The target is a YbaB/EbfC family nucleoid-associated protein from Bacteroidota: MGFFDQMKQLTDMKQKMDEVKKKLDVLEINAENDWVKVTVNGNRRIKNISILKADDTVVLEGKIQAATNEALDKAETLLQTEFASVTKGMFPNMPF

The starting binder is a nanobody of 112 residues: EVQLVESGGGLVQAGGSLRLSCVASGIGARMLMMAWYRQPPGNERDWVATIGGGKTKYADSVKGRFTVSRDNAKNTLYLQMNSLEPEDTATYYCWDYWNVIWGQGTLVTVSS

Predicted starting complex, target first:
């Protein structure tokens, strides 16, 4: 495989992965507790925080942290599943 | 931009062990699917092992001797190499499937 063929192959791979990353931008993953609902996308961006109940500020901060971390954990799991699914057969020597 | 930096290479006698590390850094660093490759002197780059999706996969030539693992909190990929043979002499590279990028490589020399 010549130098120009290798560069083209890497460029094609990066383009395909950029398309995967764009699909993940539009996914919405929610987590909620009795005080807060958080929505994130598949690329670790918070899309929305909705406060359902506002009272003690220290408790509210804890509820926000908890819902945010839960949403990010769900998003990471979904990302791993979606990455494996959309890249199956695209790269040699993948374990799935 | 993501960067991969390998370390842990060196000179080791046949039968010995060595542990390689690959640290991923930068915005977008994510240990989703990673691999080790190696390039023996004067040869093409060969696949060694892949980790991701909760699974691992090894080239036949290293099964039972090499173990790939990762520490997501440290963004670090490892390759434990045991029962090393002179044929394992190569520059070892880590590969990130998600970011489509190579590390700079670390040289492993196995002497008789």

The site is a largely helical, hydrophobic surface that includes target Leu10, Met13, Met17, Leu79 and Phe83, alongside charged Lys21, Arg44 and Glu76. The binder's CDR3 covers much of it through Trp95, Tyr97, Trp98 and Val100, while CDR1 reaches toward target Arg44 and CDR2 meets the C-terminal tail. Numbering is sequential along each chain, not by an antibody scheme. All structures and binding effects here are computed estimates that only experiment could confirm. Each round modifies the parent sequence, the best design so far.

## Round 1

Tyr97→Ile + Asn99→Leu is expected to reduce affinity sharply, and the variant cannot be placed reliably on the target. In the parent, Tyr97 rests against target Phe83, Phe91 and Met94, while Asn99 grazes Lys14 and Lys21. Either substitution could be responsible.

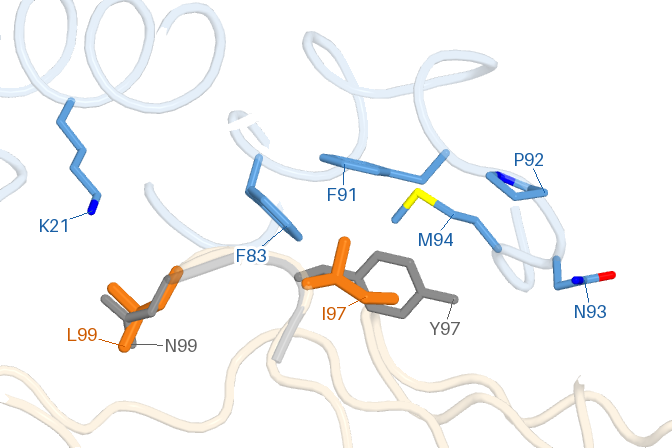
Tyr97→Ile + Asn99→Leu is overlaid on the parent pose near target Lys21 and Phe83, with old side chains gray, new ones orange and target residues blue. These views use one predicted model apiece and draw its polar contacts as dashes; a bond that most other predictions lack is treated as absent in the text.

## Round 2

With Tyr97→Trp + Trp98→Ser + Val100→Ile, predicted affinity falls steeply and no dependable complex emerges. The parent's Trp98 spans target Met17, Val20, Lys21, Leu24, Leu79 and Phe83. Serine cannot fill that space, a plausible cause, although it is not tested alone.

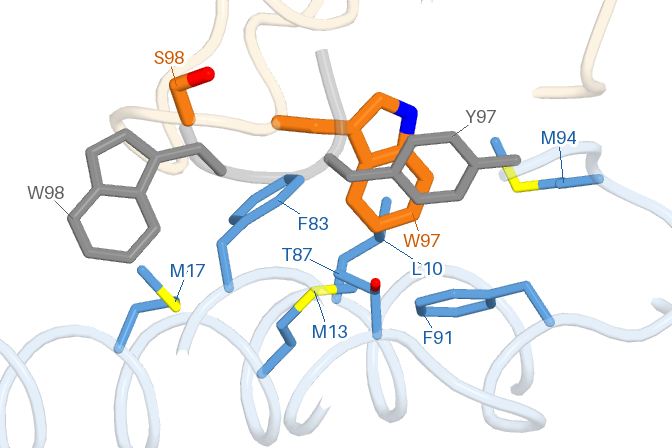
Tyr97→Trp + Trp98→Ser is shown with target Met17, Phe83 and Phe91.

## Round 3

Met33→Ser + Lys57→Gln + Asn99→Arg greatly lowers predicted affinity. The parent's Met33 lies against target Phe83 and the tail from Met94 to Phe96, and its Lys57 against Pro95. The variant's placement is too uncertain for contacts to explain the loss.

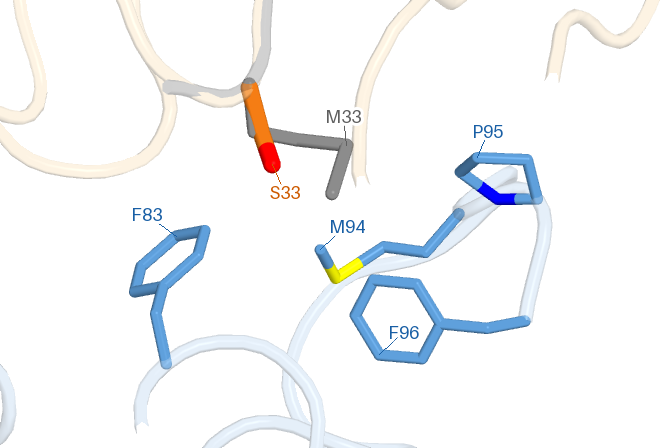
Met33→Ser is overlaid on the parent pose beside target Phe83, Met94 and Phe96.

## Round 4

Arg30→Lys + Thr56→Ala leaves predicted affinity about level and is not kept. Lys30 loses arginine's salt bridge to target Glu76 and its packing against Arg44 and Leu79, yet remains near the like-charged Arg44. Binder position 56 stays peripheral. The salt bridge therefore seems to offer little net benefit.

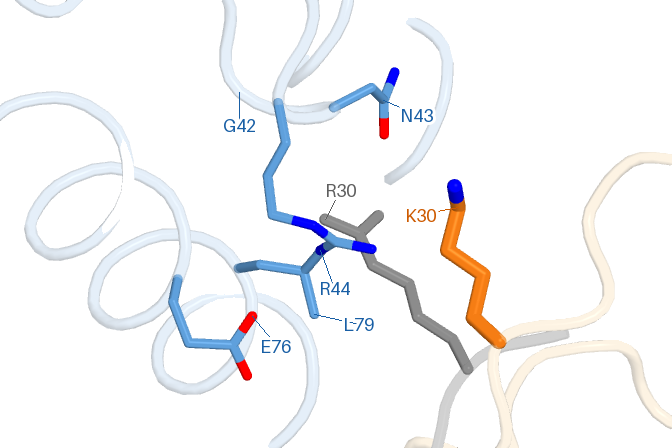
Arg30→Lys is shown with target Arg44, Glu76 and Leu79.

## Round 5

Met33→Trp + Val100→Trp barely changes predicted affinity, so the parent stands. In a shifted pose, Trp33 keeps target Phe83 but trades the tail's end for Met13, Thr87 and Met90 to Pro92. Trp100 leaves target Met13 and Met17 for Leu10, retaining Lys14. The added bulk appears to redistribute packing without improving it.

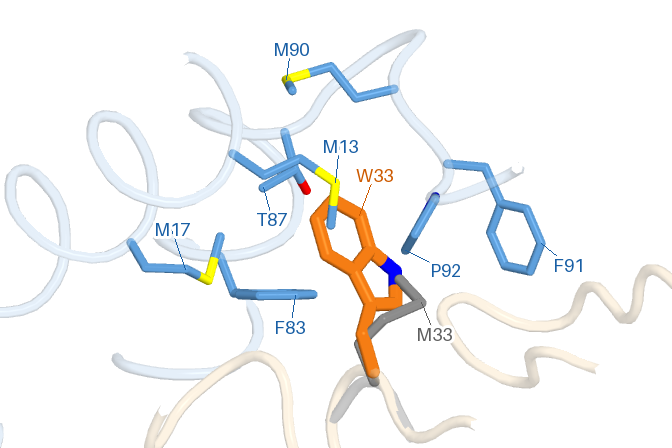
Met33→Trp appears near target Phe83 and Phe91, with the old binder overlaid on the new pose.

## Round 6

Predicted affinity drops sharply with Arg30→Ala + Tyr97→Arg + Asn99→Thr, and no credible binding arrangement is found. Alanine cannot reproduce Arg30's contacts, and a long cationic side chain may fit poorly where Tyr97 meets target Phe83 and Phe91. Neither explanation is tested separately.

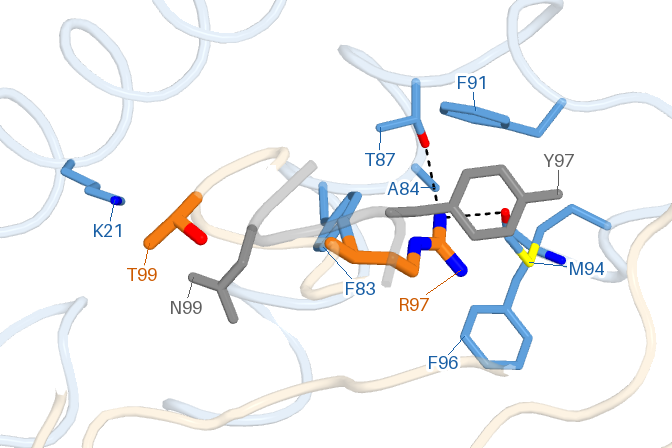
Tyr97→Arg + Asn99→Thr is shown with target Lys21, Phe83 and Phe91.

## Round 7

Gly28→Ser + Trp98→Phe + Val100→Phe is expected to leave affinity much the same and is set aside. Phe98 retains target Val20, Lys21, Leu24 and Phe83 but loses Met17 and Leu79, and Phe100 moves toward target Leu10. New CDR1 hydrogen bonds to target Gly42 and Arg44 may compensate. In this combination, a smaller aromatic ring at binder position 98 seems tolerable.

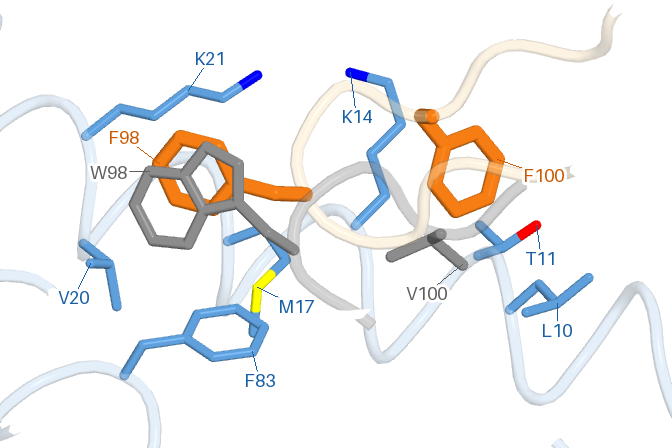
Trp98→Phe + Val100→Phe is shown with target Leu10, Lys21 and Phe83.

## Round 8

Gly53→Gln + Lys55→Arg is expected to enhance affinity, and the variant becomes the parent sequence. Where glycine makes no lasting contact, Gln53 reaches from CDR2 to lie against target Phe83 and hydrogen-bond to Thr87. Arg55 gives up lysine's contact with target Pro95. Glutamine, offering both a packing surface and a polar tip, is the likelier contributor, though the substitutions are not separated.

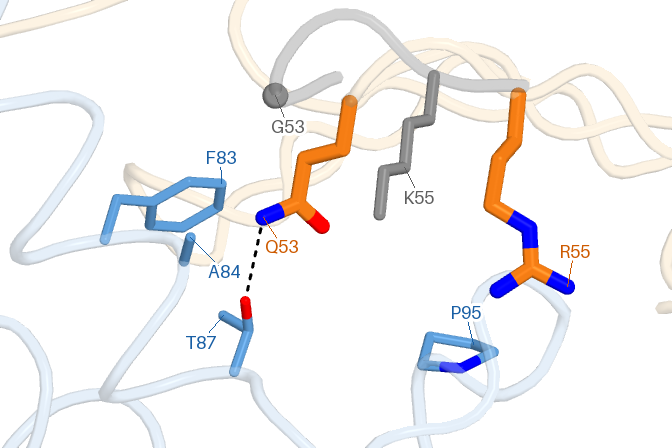
Gly53→Gln + Lys55→Arg is shown with target Phe83, Thr87 and Pro95.

## Round 9

With Gln53→Ser + Val100→Tyr, predicted affinity falls. Ser53 still bonds to target Thr87 but no longer reaches Phe83. Tyr100 abandons target Met13 and Met17 for Leu10 and a hydrogen bond to Thr11, and the pose shifts. New framework contacts near the target's N-terminus apparently do not repay the lost hydrophobic packing.

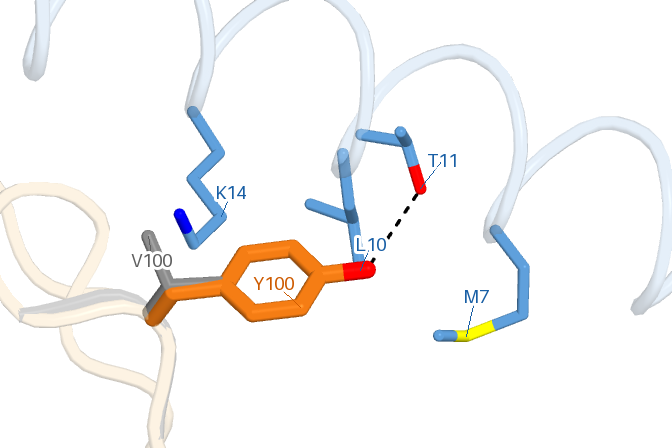
Val100→Tyr appears near target Leu10 and Thr11, with the old binder overlaid on the new pose.

## Round 10

Ala29→Ser + Tyr97→Phe + Trp98→Leu is expected to reduce affinity. Leu98 holds target Leu79 and Phe83 but releases Met17, Val20 and Lys21. Phe97 gains hydrophobic neighbours but loses tyrosine's hydrogen bond to the target Pro92 backbone. These losses may outweigh Ser29's new backbone bond to target Arg44.

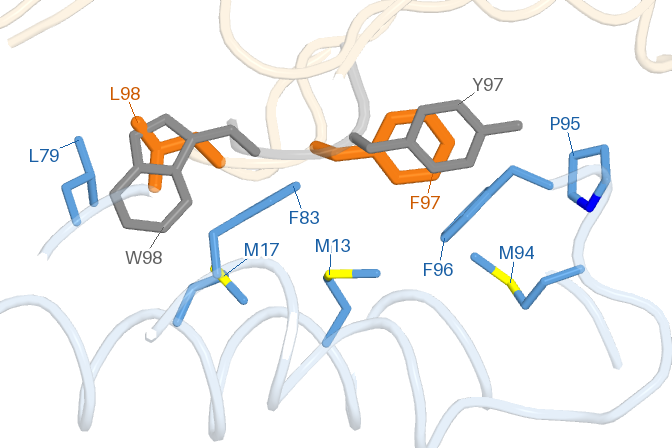
Tyr97→Phe + Trp98→Leu is shown with target Met17, Leu79 and Phe83.

## Round 11

Predicted affinity rises with Arg30→His + Leu32→Ile + Thr50→His, and all three are carried forward. His30 keeps the packing against target Arg44 and Leu79 and hydrogen-bonds to Glu76; being mostly neutral, it probably eases repulsion from Arg44. Ile32 adds contact with target Gln80, and His50 trades a hydrogen bond for packing against target Phe91. Binder Gln53 also gains a bond to target Gln80, so the benefit may be shared.

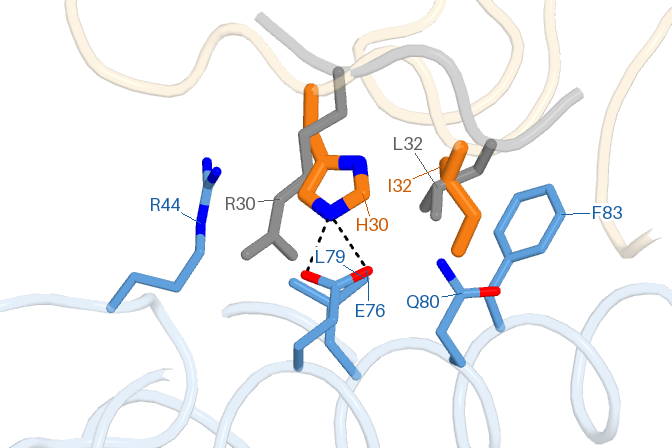
Arg30→His + Leu32→Ile is shown with target Arg44, Glu76 and Gln80.

## Round 12

Ala29→Leu + Gln53→His + Tyr97→Leu lowers predicted affinity. Leu29 preserves the backbone bond to target Arg44, and Leu97 exchanges target Met94 for Thr87. His53 keeps target Phe83 but loses Ala84 and the Gln80 hydrogen bond, suggesting that a rigid ring replaces the flexible amide poorly.

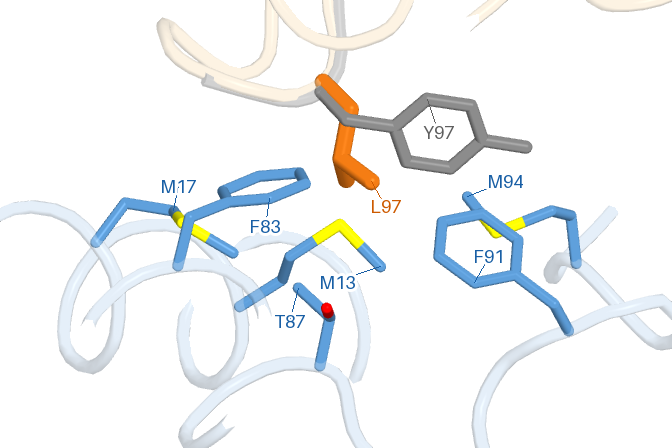
Tyr97→Leu is shown with target Met13, Phe83 and Thr87.

## Round 13

Lys57→Ile + Trp98→Glu + Asn99→Trp is expected to reduce affinity greatly. Glu98 forms salt bridges with target Lys21 and Arg44 but surrenders Met17, Val20 and Leu24. Trp99 loses asparagine's hydrogen bond to target Lys21, while Ile57 stays off the interface. The binder shifts and CDR1 hydrogen bonds break. Charge pairing seems a poor replacement for broad aromatic packing here.

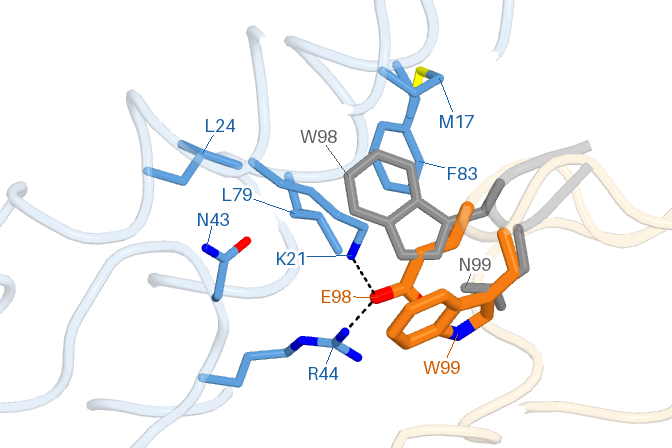
Trp98→Glu + Asn99→Trp is shown with target Lys21, Arg44 and Phe83.

## Round 14

With Gly28→Ser + His30→Tyr + Val100→Leu, predicted affinity falls steeply. Tyr30 bonds to the target Asn43 backbone instead of Glu76, Leu100 loses target Leu10 and Met17, and Ser28 finds no stable partner. The larger side chains may force the accompanying shift, which removes hydrogen bonds to target Arg44 and Gln80.

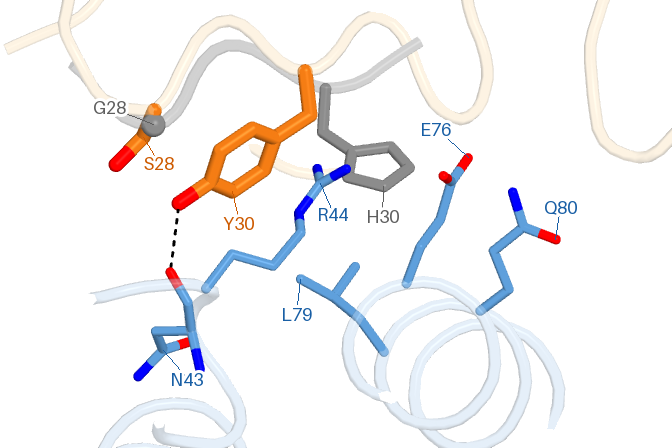
Gly28→Ser + His30→Tyr is shown with target Asn43, Arg44 and Glu76.

## Round 15

Gln53→Leu + Lys57→Leu + Val100→Trp brings a large fall in predicted affinity. Leu53 still covers target Phe83 and Ala84 but cannot hydrogen-bond to Gln80, and Leu57 only brushes the tail. As the pose shifts, Trp100 loses target Met13 and Met17, and binder Trp95 leaves Leu10 and Met13. Both polar and hydrophobic losses probably contribute.

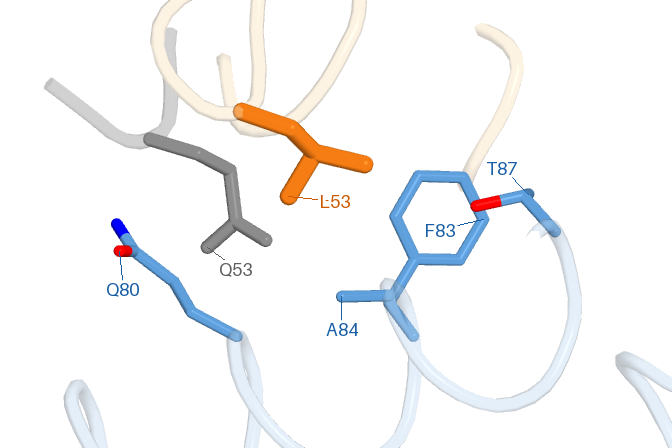
Gln53→Leu is shown with target Gln80, Phe83 and Ala84.

## Round 16

Predicted affinity holds roughly steady with Tyr97→Phe + Asn99→Asp + Val100→Ser, and the parent is retained. In a shifted pose, Phe97 moves to target Leu10 and Phe96, and Ser100 touches only target Lys14. Asp99's salt bridge to target Lys21, together with new framework contacts, may offset the lost packing.

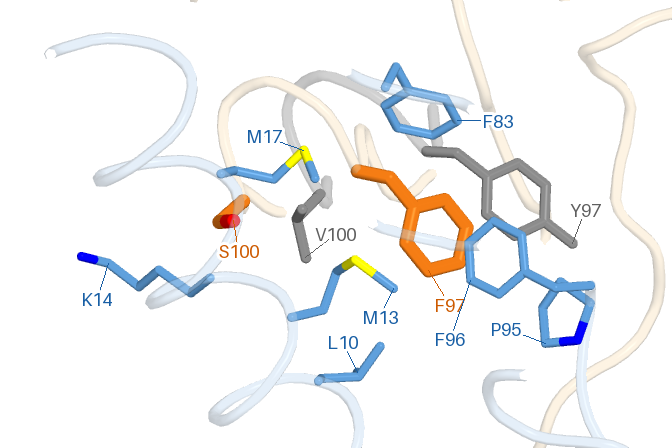
Tyr97→Phe + Val100→Ser is shown with target Leu10, Lys14 and Phe96.

## Round 17

Met33→Ser + Tyr97→Asp + Asn99→Gln is expected to enhance affinity, giving a new parent sequence. Ser33 keeps only target Phe83, Asp97 keeps only target Met13, and Gln99 preserves the hydrogen bond to target Lys21. Packing against target Phe91, Pro92 and Met94 disappears, so the contacts do not explain the gain. Met33→Ser also features in round 3, suggesting that its companions matter.

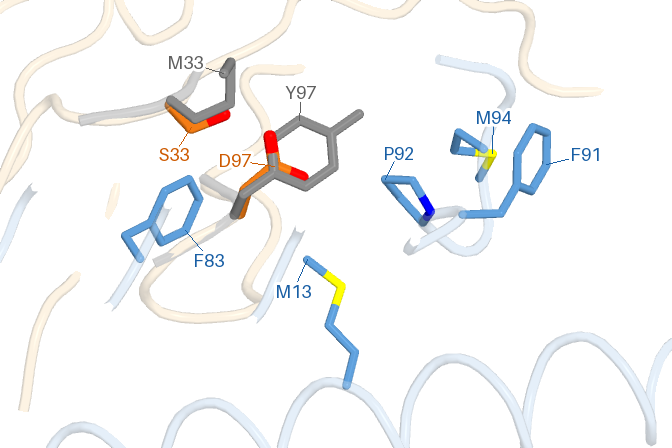
Met33→Ser + Tyr97→Asp is shown with target Met13, Phe83 and Phe91.

## Round 18

His30→Trp + Ser33→Leu + Val100→Met sharply lowers predicted affinity and leaves the binding mode unresolved. All three enlarge side chains that already touch the target. Crowding is one possible cause, and loss of His30's bond to target Glu76 is another.

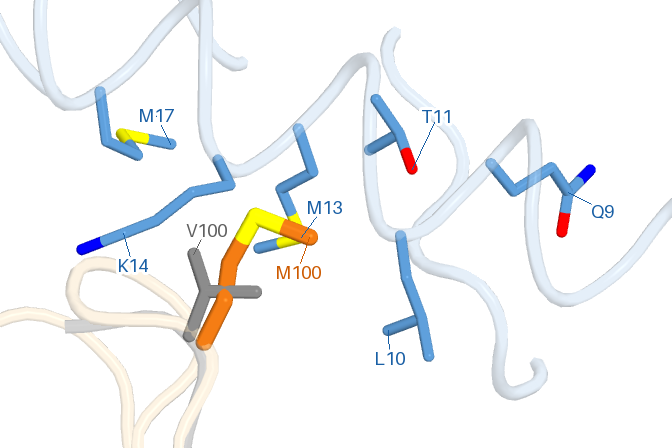
Val100→Met is overlaid on the parent pose beside target Met13, Lys14 and Met17.

## Round 19

With Ala29→Gly + His50→Phe, predicted affinity falls far, and no trustworthy pose results. Glycine may loosen the backbone through which Ala29 bonds to target Arg44. His50 has no persistent target contact in the parent, so contacts cannot account for any effect of replacing it.

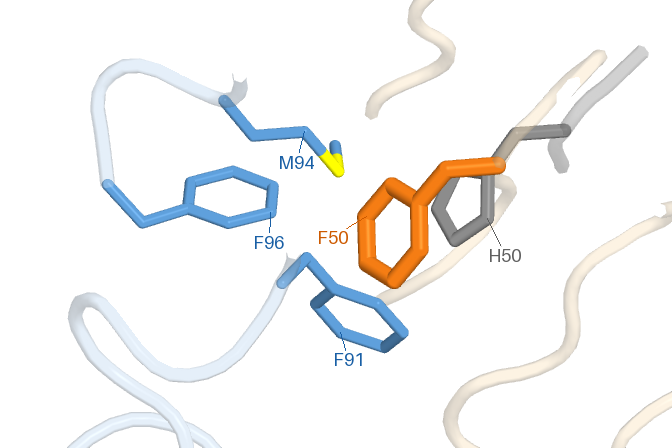
His50→Phe is shown with target Phe91, Met94 and Phe96.

## The resulting design

The best design combines rounds 8, 11 and 17 and has far higher predicted affinity than the start: EVQLVESGGGLVQAGGSLRLSCVASGIGAHMISMAWYRQPPGNERDWVAHIGQGRTKYADSVKGRFTVSRDNAKNTLYLQMNSLEPEDTATYYCWDDWQVIWGQGTLVTVSS

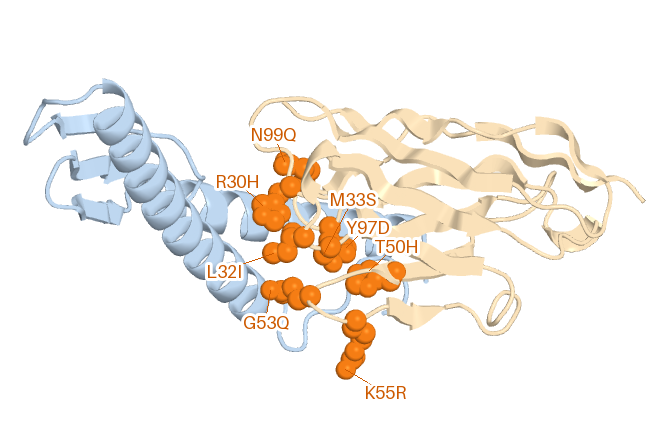
The final complex shows the target in pale blue and the binder in pale orange, with side chains that differ from the start as orange spheres.

The predictions favor a hydrophobic centre bordered by neutral hydrogen-bonding groups. In the confidently modelled final interface, binder Trp98 bridges the target's Met17 to Leu24 stretch and its Leu79 and Phe83. This position appears to need an aromatic ring, since variants carrying serine, leucine or glutamate all fare worse. Binder Trp95 and a compact Val100 cover the patch around target Met13, and no variant with a larger residue at 100 improves on its parent. Framework Tyr37 and Trp47 meet target Phe96.

Around this centre, the predictions favor binder Ala29 and His30 beside target Arg44 and Glu76, Ile32 and Gln53 against target Gln80 and Phe83, and a polar residue at 99 facing target Lys21. Binder positions 33 and 97 can be small and polar, at least together with Gln99. Because substitutions are tested in groups, each preference is an inference, but the predictions argue against large aromatics at 30, against losing the glutamine at 53, and against trading aromatic packing at 98 for salt bridges.